# Substitutions in a minibinder against a BON domain-containing protein

The target was a BON domain-containing protein from Alphaproteobacteria.

Target sequence: MDNITSKVGDAISDTTITTKIKAKLAADSIASAYNISVETNQGVVTVSGKAPNQEAVDRTINIVKDTDGVREVKNNLTIQD

Starting binder sequence: RKMSIEELQKEIRDIEKELDDIMAAEAAGAGGDGGDTKGGDRAAYKRKIIQKLNKAIKELEDAMKS

Folding the sequences together gives this model.
């Protein structure tokens, strides 16, 4: 069981994961309506920003979770009406 | 024609920055609240940038798998 190659691949994948998430969020009419900060570390994605409502939060988190390579999502979004 | 991993990563960063600018403008409501045609132009530009970004990401992933 030689899965140690994942350590280097994870670093490159983290950058790619972040960019995929940004592209998906930009394509979504709800998630693209506010500023979102996305950081990925070892497949764990931290999403930050001030969402206009809970629907935007849910939509954003679902998009992030639906992105290939995401292992965990840390929801740091807050609601700012 | 063939872009290296390094070149693809740089291109992705450049496109990502442009996309960040577009998303920030949309969040501020500064762009695209004009006439019908102008709203369509900004949406088309955004889609083109997203499409370009997705293509570059796929090319990078393919290069890393080879």
């Amino acid at each position: 069981m030689d899965n140690i190659t994942s350590k280097v691949g994870d670093a490159i994948s983290d950058t790619t994961i972040t960019t995929k998430i940004k592209a998906k969020l930009a394509a979504d009419s709800i998630a693209s309506a506010y500023n979102i900060s996305v950081e990925t570390n070892q497949g764990v994605v931290t999403v930050s920003g001030k969402a206009p409502n809970q629907e935007a939060v849910d939509r954003t988190i679902n998009i992030v979770k639906d992105t290939d390579g995401v292992r965990e999502v840390k929801n740091n979004l807050t609601i700012q009406d | 024609r063939k872009m290296s991993i390094e070149e693809l990563q740089k291109e992705i960063r450049d496109i990502e920055k442009e996309l960040d600018d577009i998303m920030a403008a949309e969040a501020a409501g500064a762009g695209g609240d004009g006439g019908d045609t102008k709203g369509g132009d900004r949406a088309a530009y955004k889609r083109k940038i997203i499409q370009k970004l997705n293509k570059a990401i796929k090319e990078l992933e393919d290069a890393m798998k080879s």

Nothing was measured in the laboratory: all structures and effects on binding were computed by a model.

## 1. K46L and L53F

In the binder's second helix, K46 lay against target A26 and hydrogen-bonded to its backbone and to target S32, while L53 touched target T19 and A23. With K46L and L53F, computed binding went down sharply. The variant could not be placed reliably, leaving its contacts unknown. Leucine cannot make lysine's side-chain hydrogen bonds, and phenylalanine may have crowded the target helix.

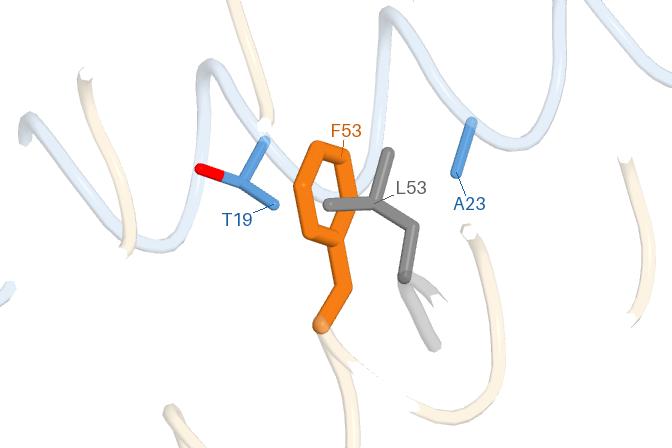
L53F beside target T19 and A23, with the old side chain in gray, the new one in orange and target residues in blue. Throughout, dashed lines are the polar contacts of just the one model drawn; the discussion ignores those that don't recur across predictions.

## 2. L60N and E61L

Binder L60 grazed target T16, while its neighbour E61 rested on that threonine and formed a salt bridge with target K20. Together, L60N and E61L were predicted to be strongly deleterious. No dependable complex emerged. Losing the charge pair or making position 60 polar could each have contributed.

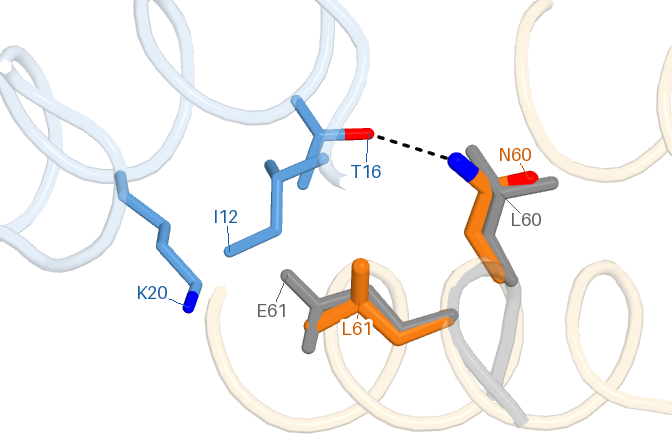
E61L and L60N near target I12, T16 and K20.

## 3. M23F and I50L

M23F replaced a first-helix methionine touching target A26 and S32, and I50L a second-helix isoleucine touching target A23, A26 and A27. The variant was predicted to bind worse, and its placement was uncertain. This alanine-rich surface may be sensitive to shape, since both replacements were still hydrophobic.

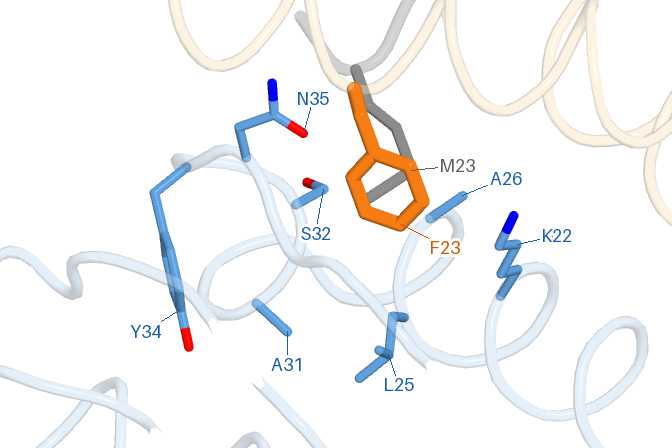
M23F among target residues including A26, S32 and Y34.

## 4. M23W and E61W

Tryptophan replaced both binder M23, which met target A26 and S32, and binder E61, which met target T16 and K20. Computed binding fell steeply. The new contacts could not be assigned, but plausible costs were a rigid ring where flexible methionine had fitted and the missing salt bridge.

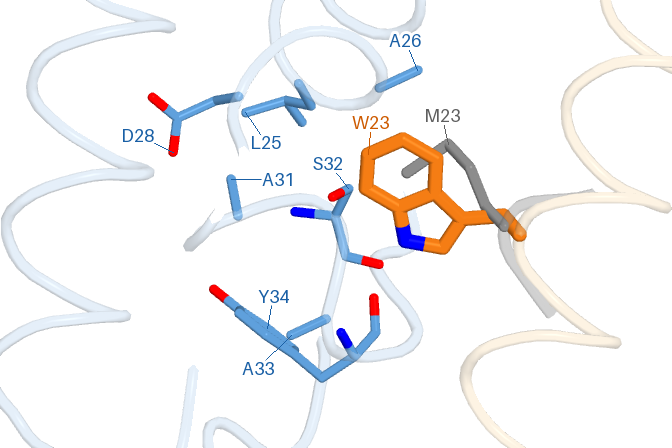
M23W, overlaid on the earlier design's pose, near target residues including A26, S32 and Y34.

## 5. L53W and E61D

L53W enlarged the binder side chain facing target T19 and A23, and E61D shortened the one paired with target K20. Much worse binding was predicted, with no trustworthy arrangement of the chains. Tryptophan may have been too bulky, and aspartate, though still negative, may not have reached the lysine.

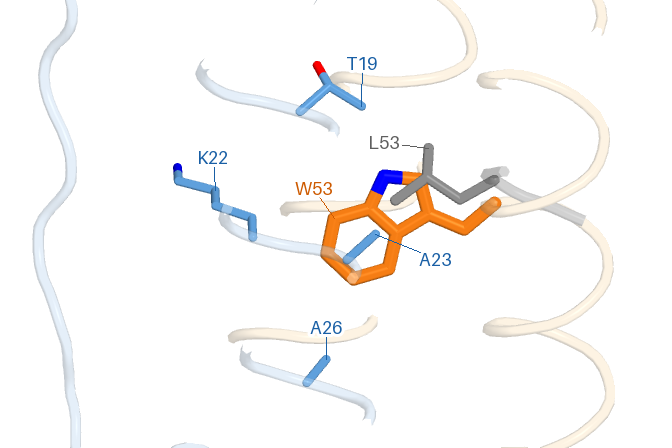
L53W with target T19, K22, A23 and A26.

## 6. L19A, L53P and E61D

These substitutions changed binder L19, which touched target A26, along with L53 over target T19 and A23, and E61 beside target T16 and K20. The combination was predicted to be highly deleterious, and no reliable interface was obtained. Proline lacks the backbone amide hydrogen that a helix uses, so it may have distorted the second helix, although either shortened side chain could also have mattered.

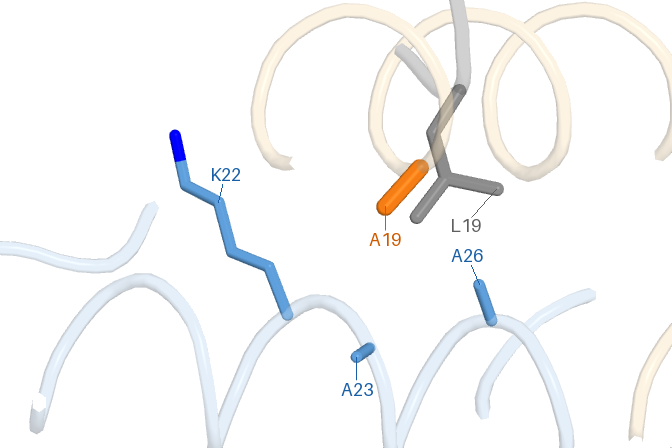
L19A facing target K22, A23 and A26.

## 7. M23F and N54Y

Aromatic rings replaced binder M23, next to target A26 and S32, and binder N54, which only brushed target A23. Computed binding dropped far below that of the current lead, still the starting design. The binding geometry was unresolved. All three variants with a ring at binder position 23 had lost ground, suggesting a poor fit there, but each carried a second substitution.

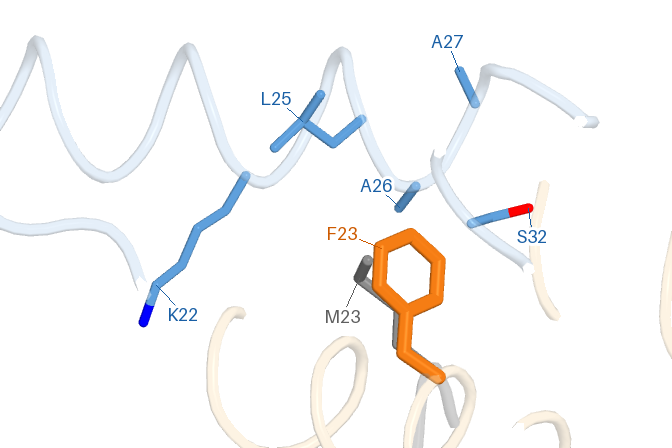
M23F, superimposed on the earlier design's pose, with target K22, L25, A26, A27 and S32.

## 8. Q9L and A27I

Q9L and A27I lay toward opposite ends of the binder's first helix, where Q9 had no persistent target contact and A27 touched target Y34. The pair was predicted to be beneficial, and this variant became the current lead.

Binder I27 reached both Y34 and N35 in a target loop, and binder L9 lightly touched target I12 and T15. Elsewhere, binder I50 lost contact with target A23. The added hydrophobic surface probably extended the interface at its ends, though neither substitution could be credited alone.

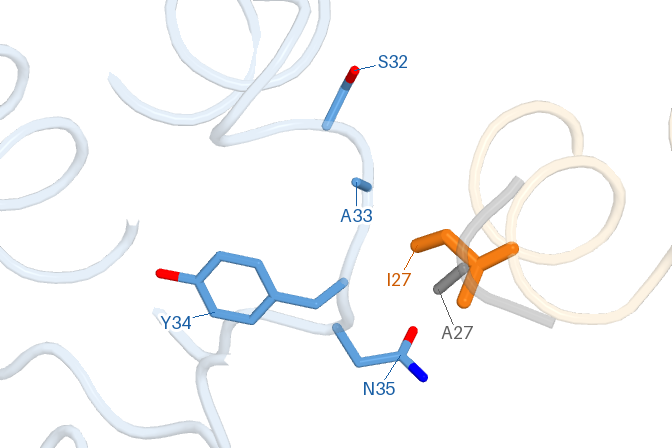
A27I beside target S32, A33, Y34 and N35.

## 9. E16V, A56L and I57V

In the current lead, E16 lay against target T19 and K22, hydrogen-bonding to the first and forming a salt bridge with the second. Binder A56 made no lasting target contact, and I57 touched target T19 and K20. Computed binding went up with E16V, A56L and I57V, and all three were carried forward.

Binder V16 still touched target T19 and K22, V57 added target T16 to the earlier contacts, and L56 stayed off the interface. Compact valines may have let the helices nest more closely, while leucine may have acted within the binder. In this combination, the polar bonds of binder E16 were dispensable.

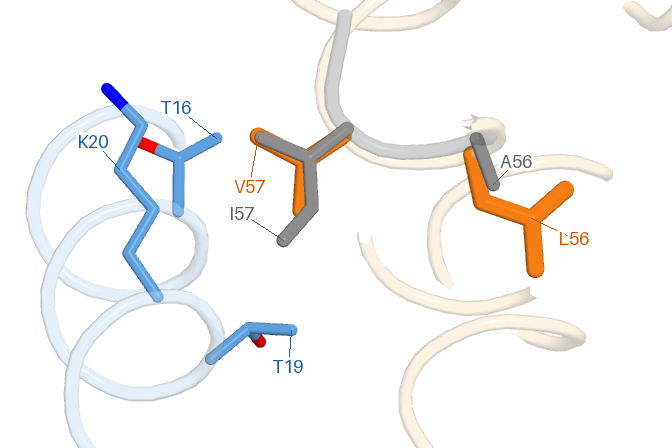
I57V and A56L with target T16, T19 and K20.

## 10. L19R and D20N

Binder L19 rested against target A26, and binder D20 formed a salt bridge with target K22. After L19R and D20N, the design was predicted to bind far worse and had no well-defined position on the target. Adding a positive charge while removing a negative one near a lysine was probably unfavorable, as was losing leucine's nonpolar contact.

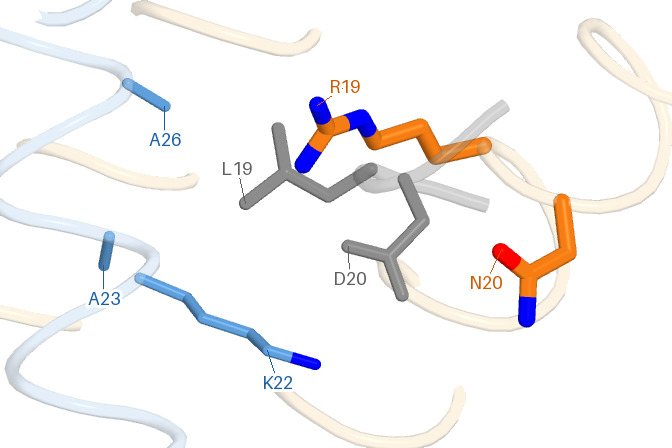
L19R and D20N near target K22, A23 and A26.

## 11. N54Y and L60Q

N54Y changed a binder residue that skimmed target A23, and L60Q one that now sat against target I12 and T16. Computed binding went down.

Binder Y54 met target A23 and K24, while Q60 kept target I12 and hydrogen-bonded to target T16. Binder I50 and E61 also regained target A23 and T16, respectively. These added contacts did not explain the decline, though partly burying a polar amide at position 60 may have been costly.

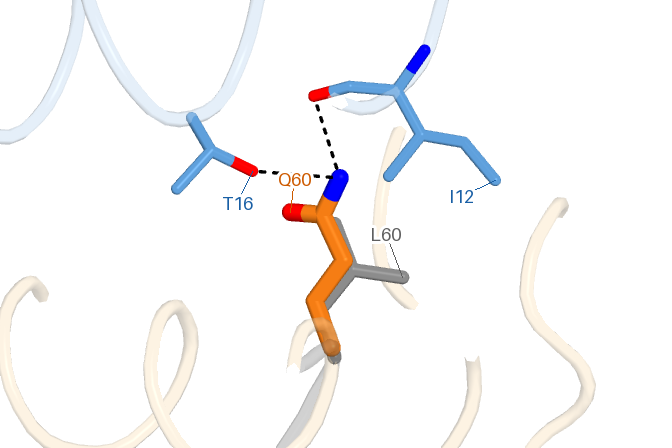
L60Q with target I12 and T16.

## 12. L60Y and M64Q

Near the binder's C-terminus, L60 covered target I12 and T16, and M64 touched the same isoleucine. L60Y with M64Q was predicted to be deleterious. The tyrosine kept both partners, but the glutamine only grazed target I12, and binder L9 lost its contact with target T15. Poorer hydrophobic cover for target I12 was a likely cause.

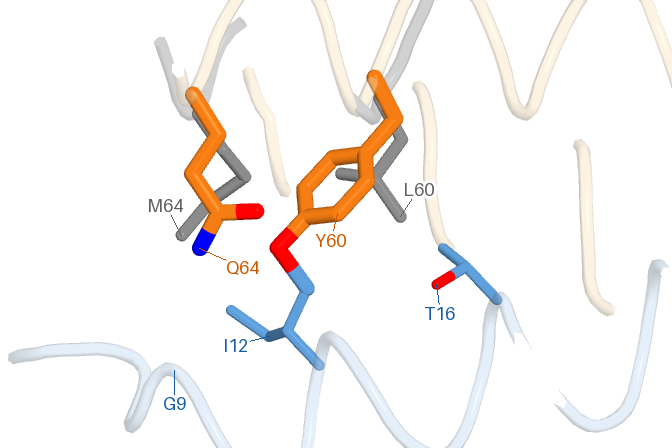
L60Y and M64Q beside target G9, I12 and T16.

## 13. L19W and K46V

Both substitutions altered partners of target A26: binder L19 touched it, and binder K46 hydrogen-bonded to its backbone. A large fall in computed binding followed, with no credible placement. Valine cannot supply that hydrogen bond, and tryptophan may have been too large to replace the leucine.

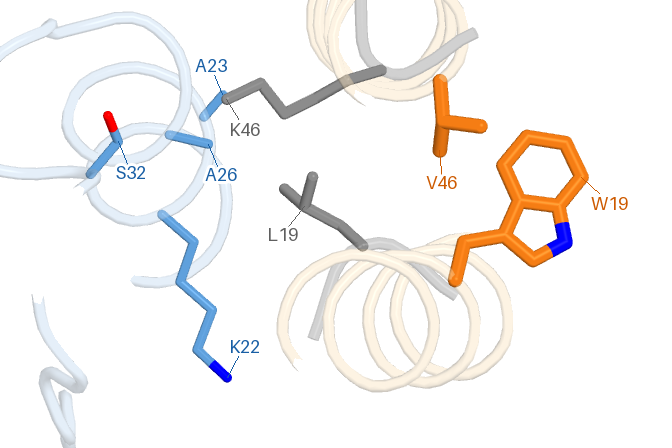
L19W and K46V, overlaid on the earlier design's pose, with target K22, A23, A26 and S32.

## 14. R1S and N54F

R1S changed the binder's first residue, which had no stable target contact, and N54F replaced the asparagine that just reached target A23. This variant was predicted to bind better and became the current lead, keeping both substitutions.

Binder S1 remained off the interface, whereas F54 lay across target K20, A23 and K24. Lysine's hydrocarbon stem can support an aromatic ring, making this the likelier source of the gain, though it was not isolated. Tyrosine had made similar contacts in variant 11, where its hydroxyl or the accompanying L60Q may have outweighed any benefit.

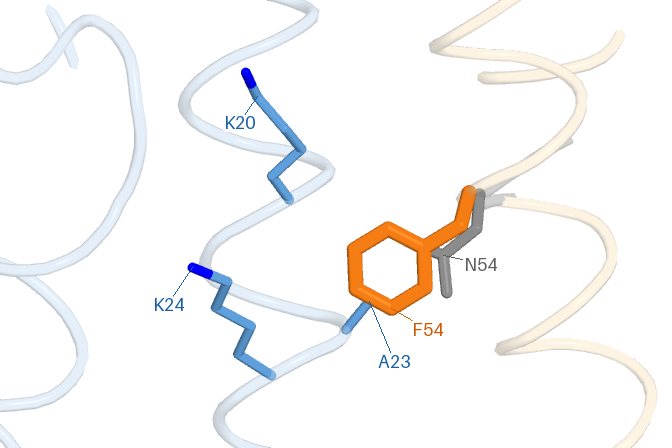
N54F with target K20, A23 and K24.

## 15. G34R and I50V

Binder G34 sat in a loop with no regular target partner, and I50 touched target A26 and A27. G34R with I50V was predicted to be neutral, and neither was kept. The arginine found no steady partner, while the valine touched target A23 instead. One small nonpolar contact patch may have compensated for another.

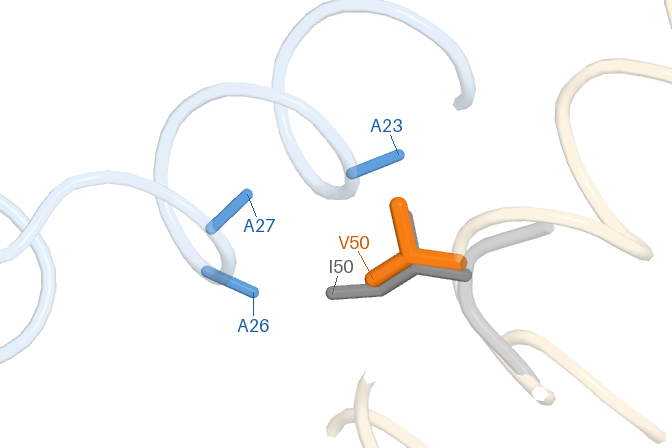
I50V facing target A23, A26 and A27.

## 16. I12V and E61R

I12V trimmed a binder side chain touching target T19, and E61R reversed the charge paired with target K20. Computed binding decreased. Binder V12 kept its contact, while R61 formed a salt bridge with target D68 but lay close to the positive target K20. Repulsion may have outweighed the new pairing, although the smaller valine could have contributed.

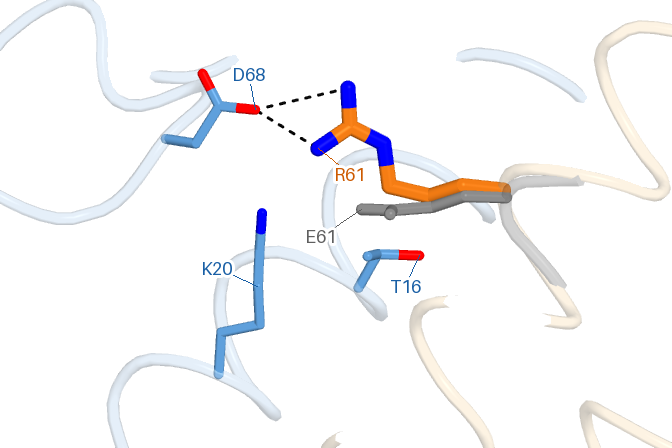
E61R near target T16, K20 and D68.

## 17. S4T and G31R

S4T and G31R changed binder loop residues with no sustained target contact. Computed binding stayed about level, and the current lead was retained. Neither new side chain engaged the target consistently, which probably explained the lack of effect.

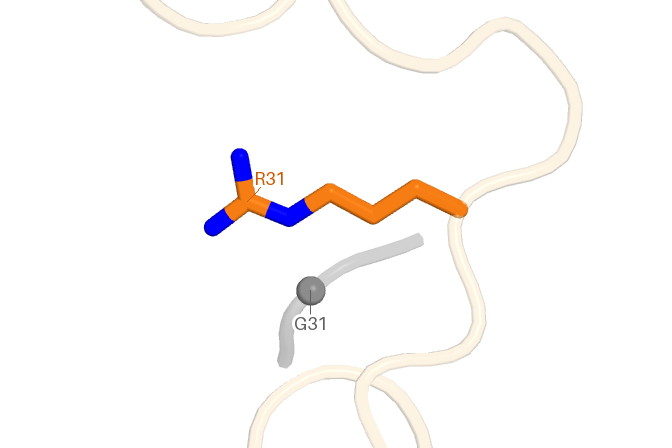
G31R, with the old binder overlaid on the new pose and no target residue near enough to draw.

## 18. L19M, I50A and E61Y

Before these substitutions, binder L19 touched target A26, I50 touched target A26 and A27, and E61 paired with target K20. The variant was predicted to bind much worse. Its contacts could not be established, but alanine probably left the target's alanine patch less covered, and tyrosine could not preserve the salt bridge.

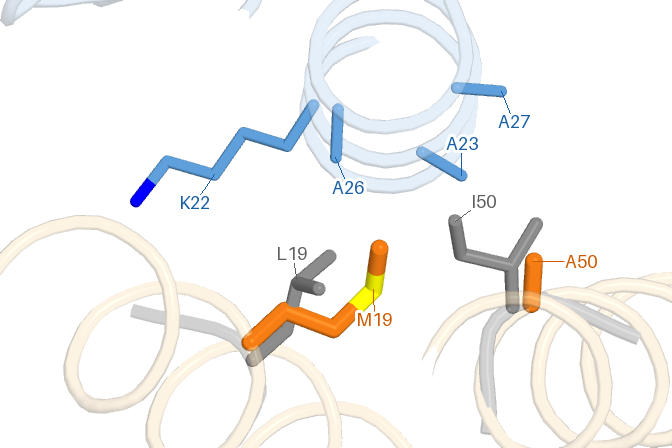
L19M and I50A, superimposed on the earlier design's pose, with target K22, A23, A26 and A27.

## 19. L60S and M64Y

L60S shrank the binder residue over target I12 and T16, and M64Y replaced another partner of that isoleucine with a ring. The predicted effect was deleterious. Binder S60 only brushed target T16, although Y64 touched target G9 and I12, and binder I5 gained contact with target I12. These additions may not have made up for the lost leucine.

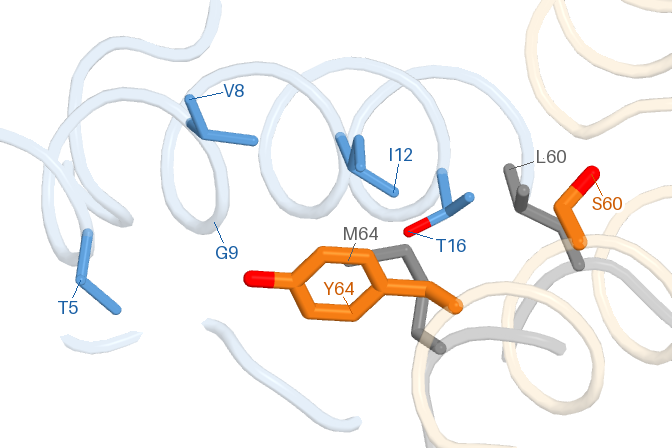
M64Y and L60S beside target T5, V8, G9, I12 and T16.

## The final design and what the target wants

The best design was variant 14, carrying R1S, Q9L, E16V, A27I, N54F, A56L and I57V. It was predicted to bind far better than the starting design, with a confidently modelled interface.

Final binder sequence: SKMSIEELLKEIRDIVKELDDIMAAEIAGAGGDGGDTKGGDRAAYKRKIIQKLFKLVKELEDAMKS

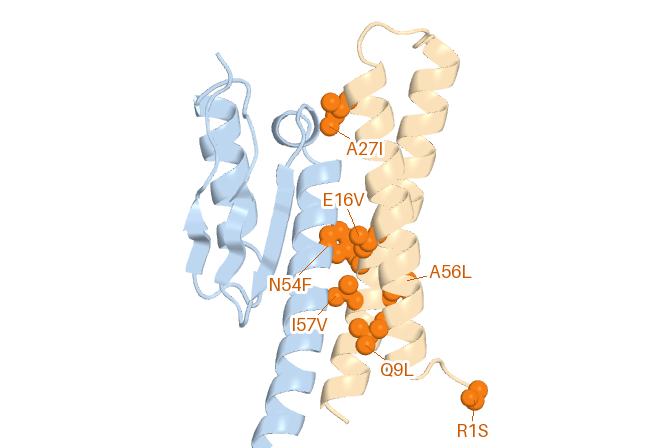
The final complex, with the target in pale blue, the binder in pale orange and side chains that differ from the start as orange spheres.

The predictions favored two binder helices presenting mostly aliphatic side chains. Binder I12, V16, L53 and V57 gathered around target T19, while binder L19, M23 and I50 surrounded target A26. At one end, binder I27 reached target A33, Y34 and N35. At the other, binder L9 met target T15, and binder L60 and M64 covered target I12. An aromatic ring suited binder position 54, across target K20, A23 and K24. The favored polar partners were binder D20 for target K22, binder E61 for target K20, and binder K46 for the backbone of target A26.

The predictions disfavored variants with rings at binder positions 23 or 53, proline at 53, polar replacements for L60, or any tested replacement of L19, D20, K46, E61 or M64. Because substitutions always came in groups, these preferences remained inferences. Overall, computed binding was best with compact hydrophobic side chains in the centre, larger ones at the edges, and acidic residues opposite target K20 and K22.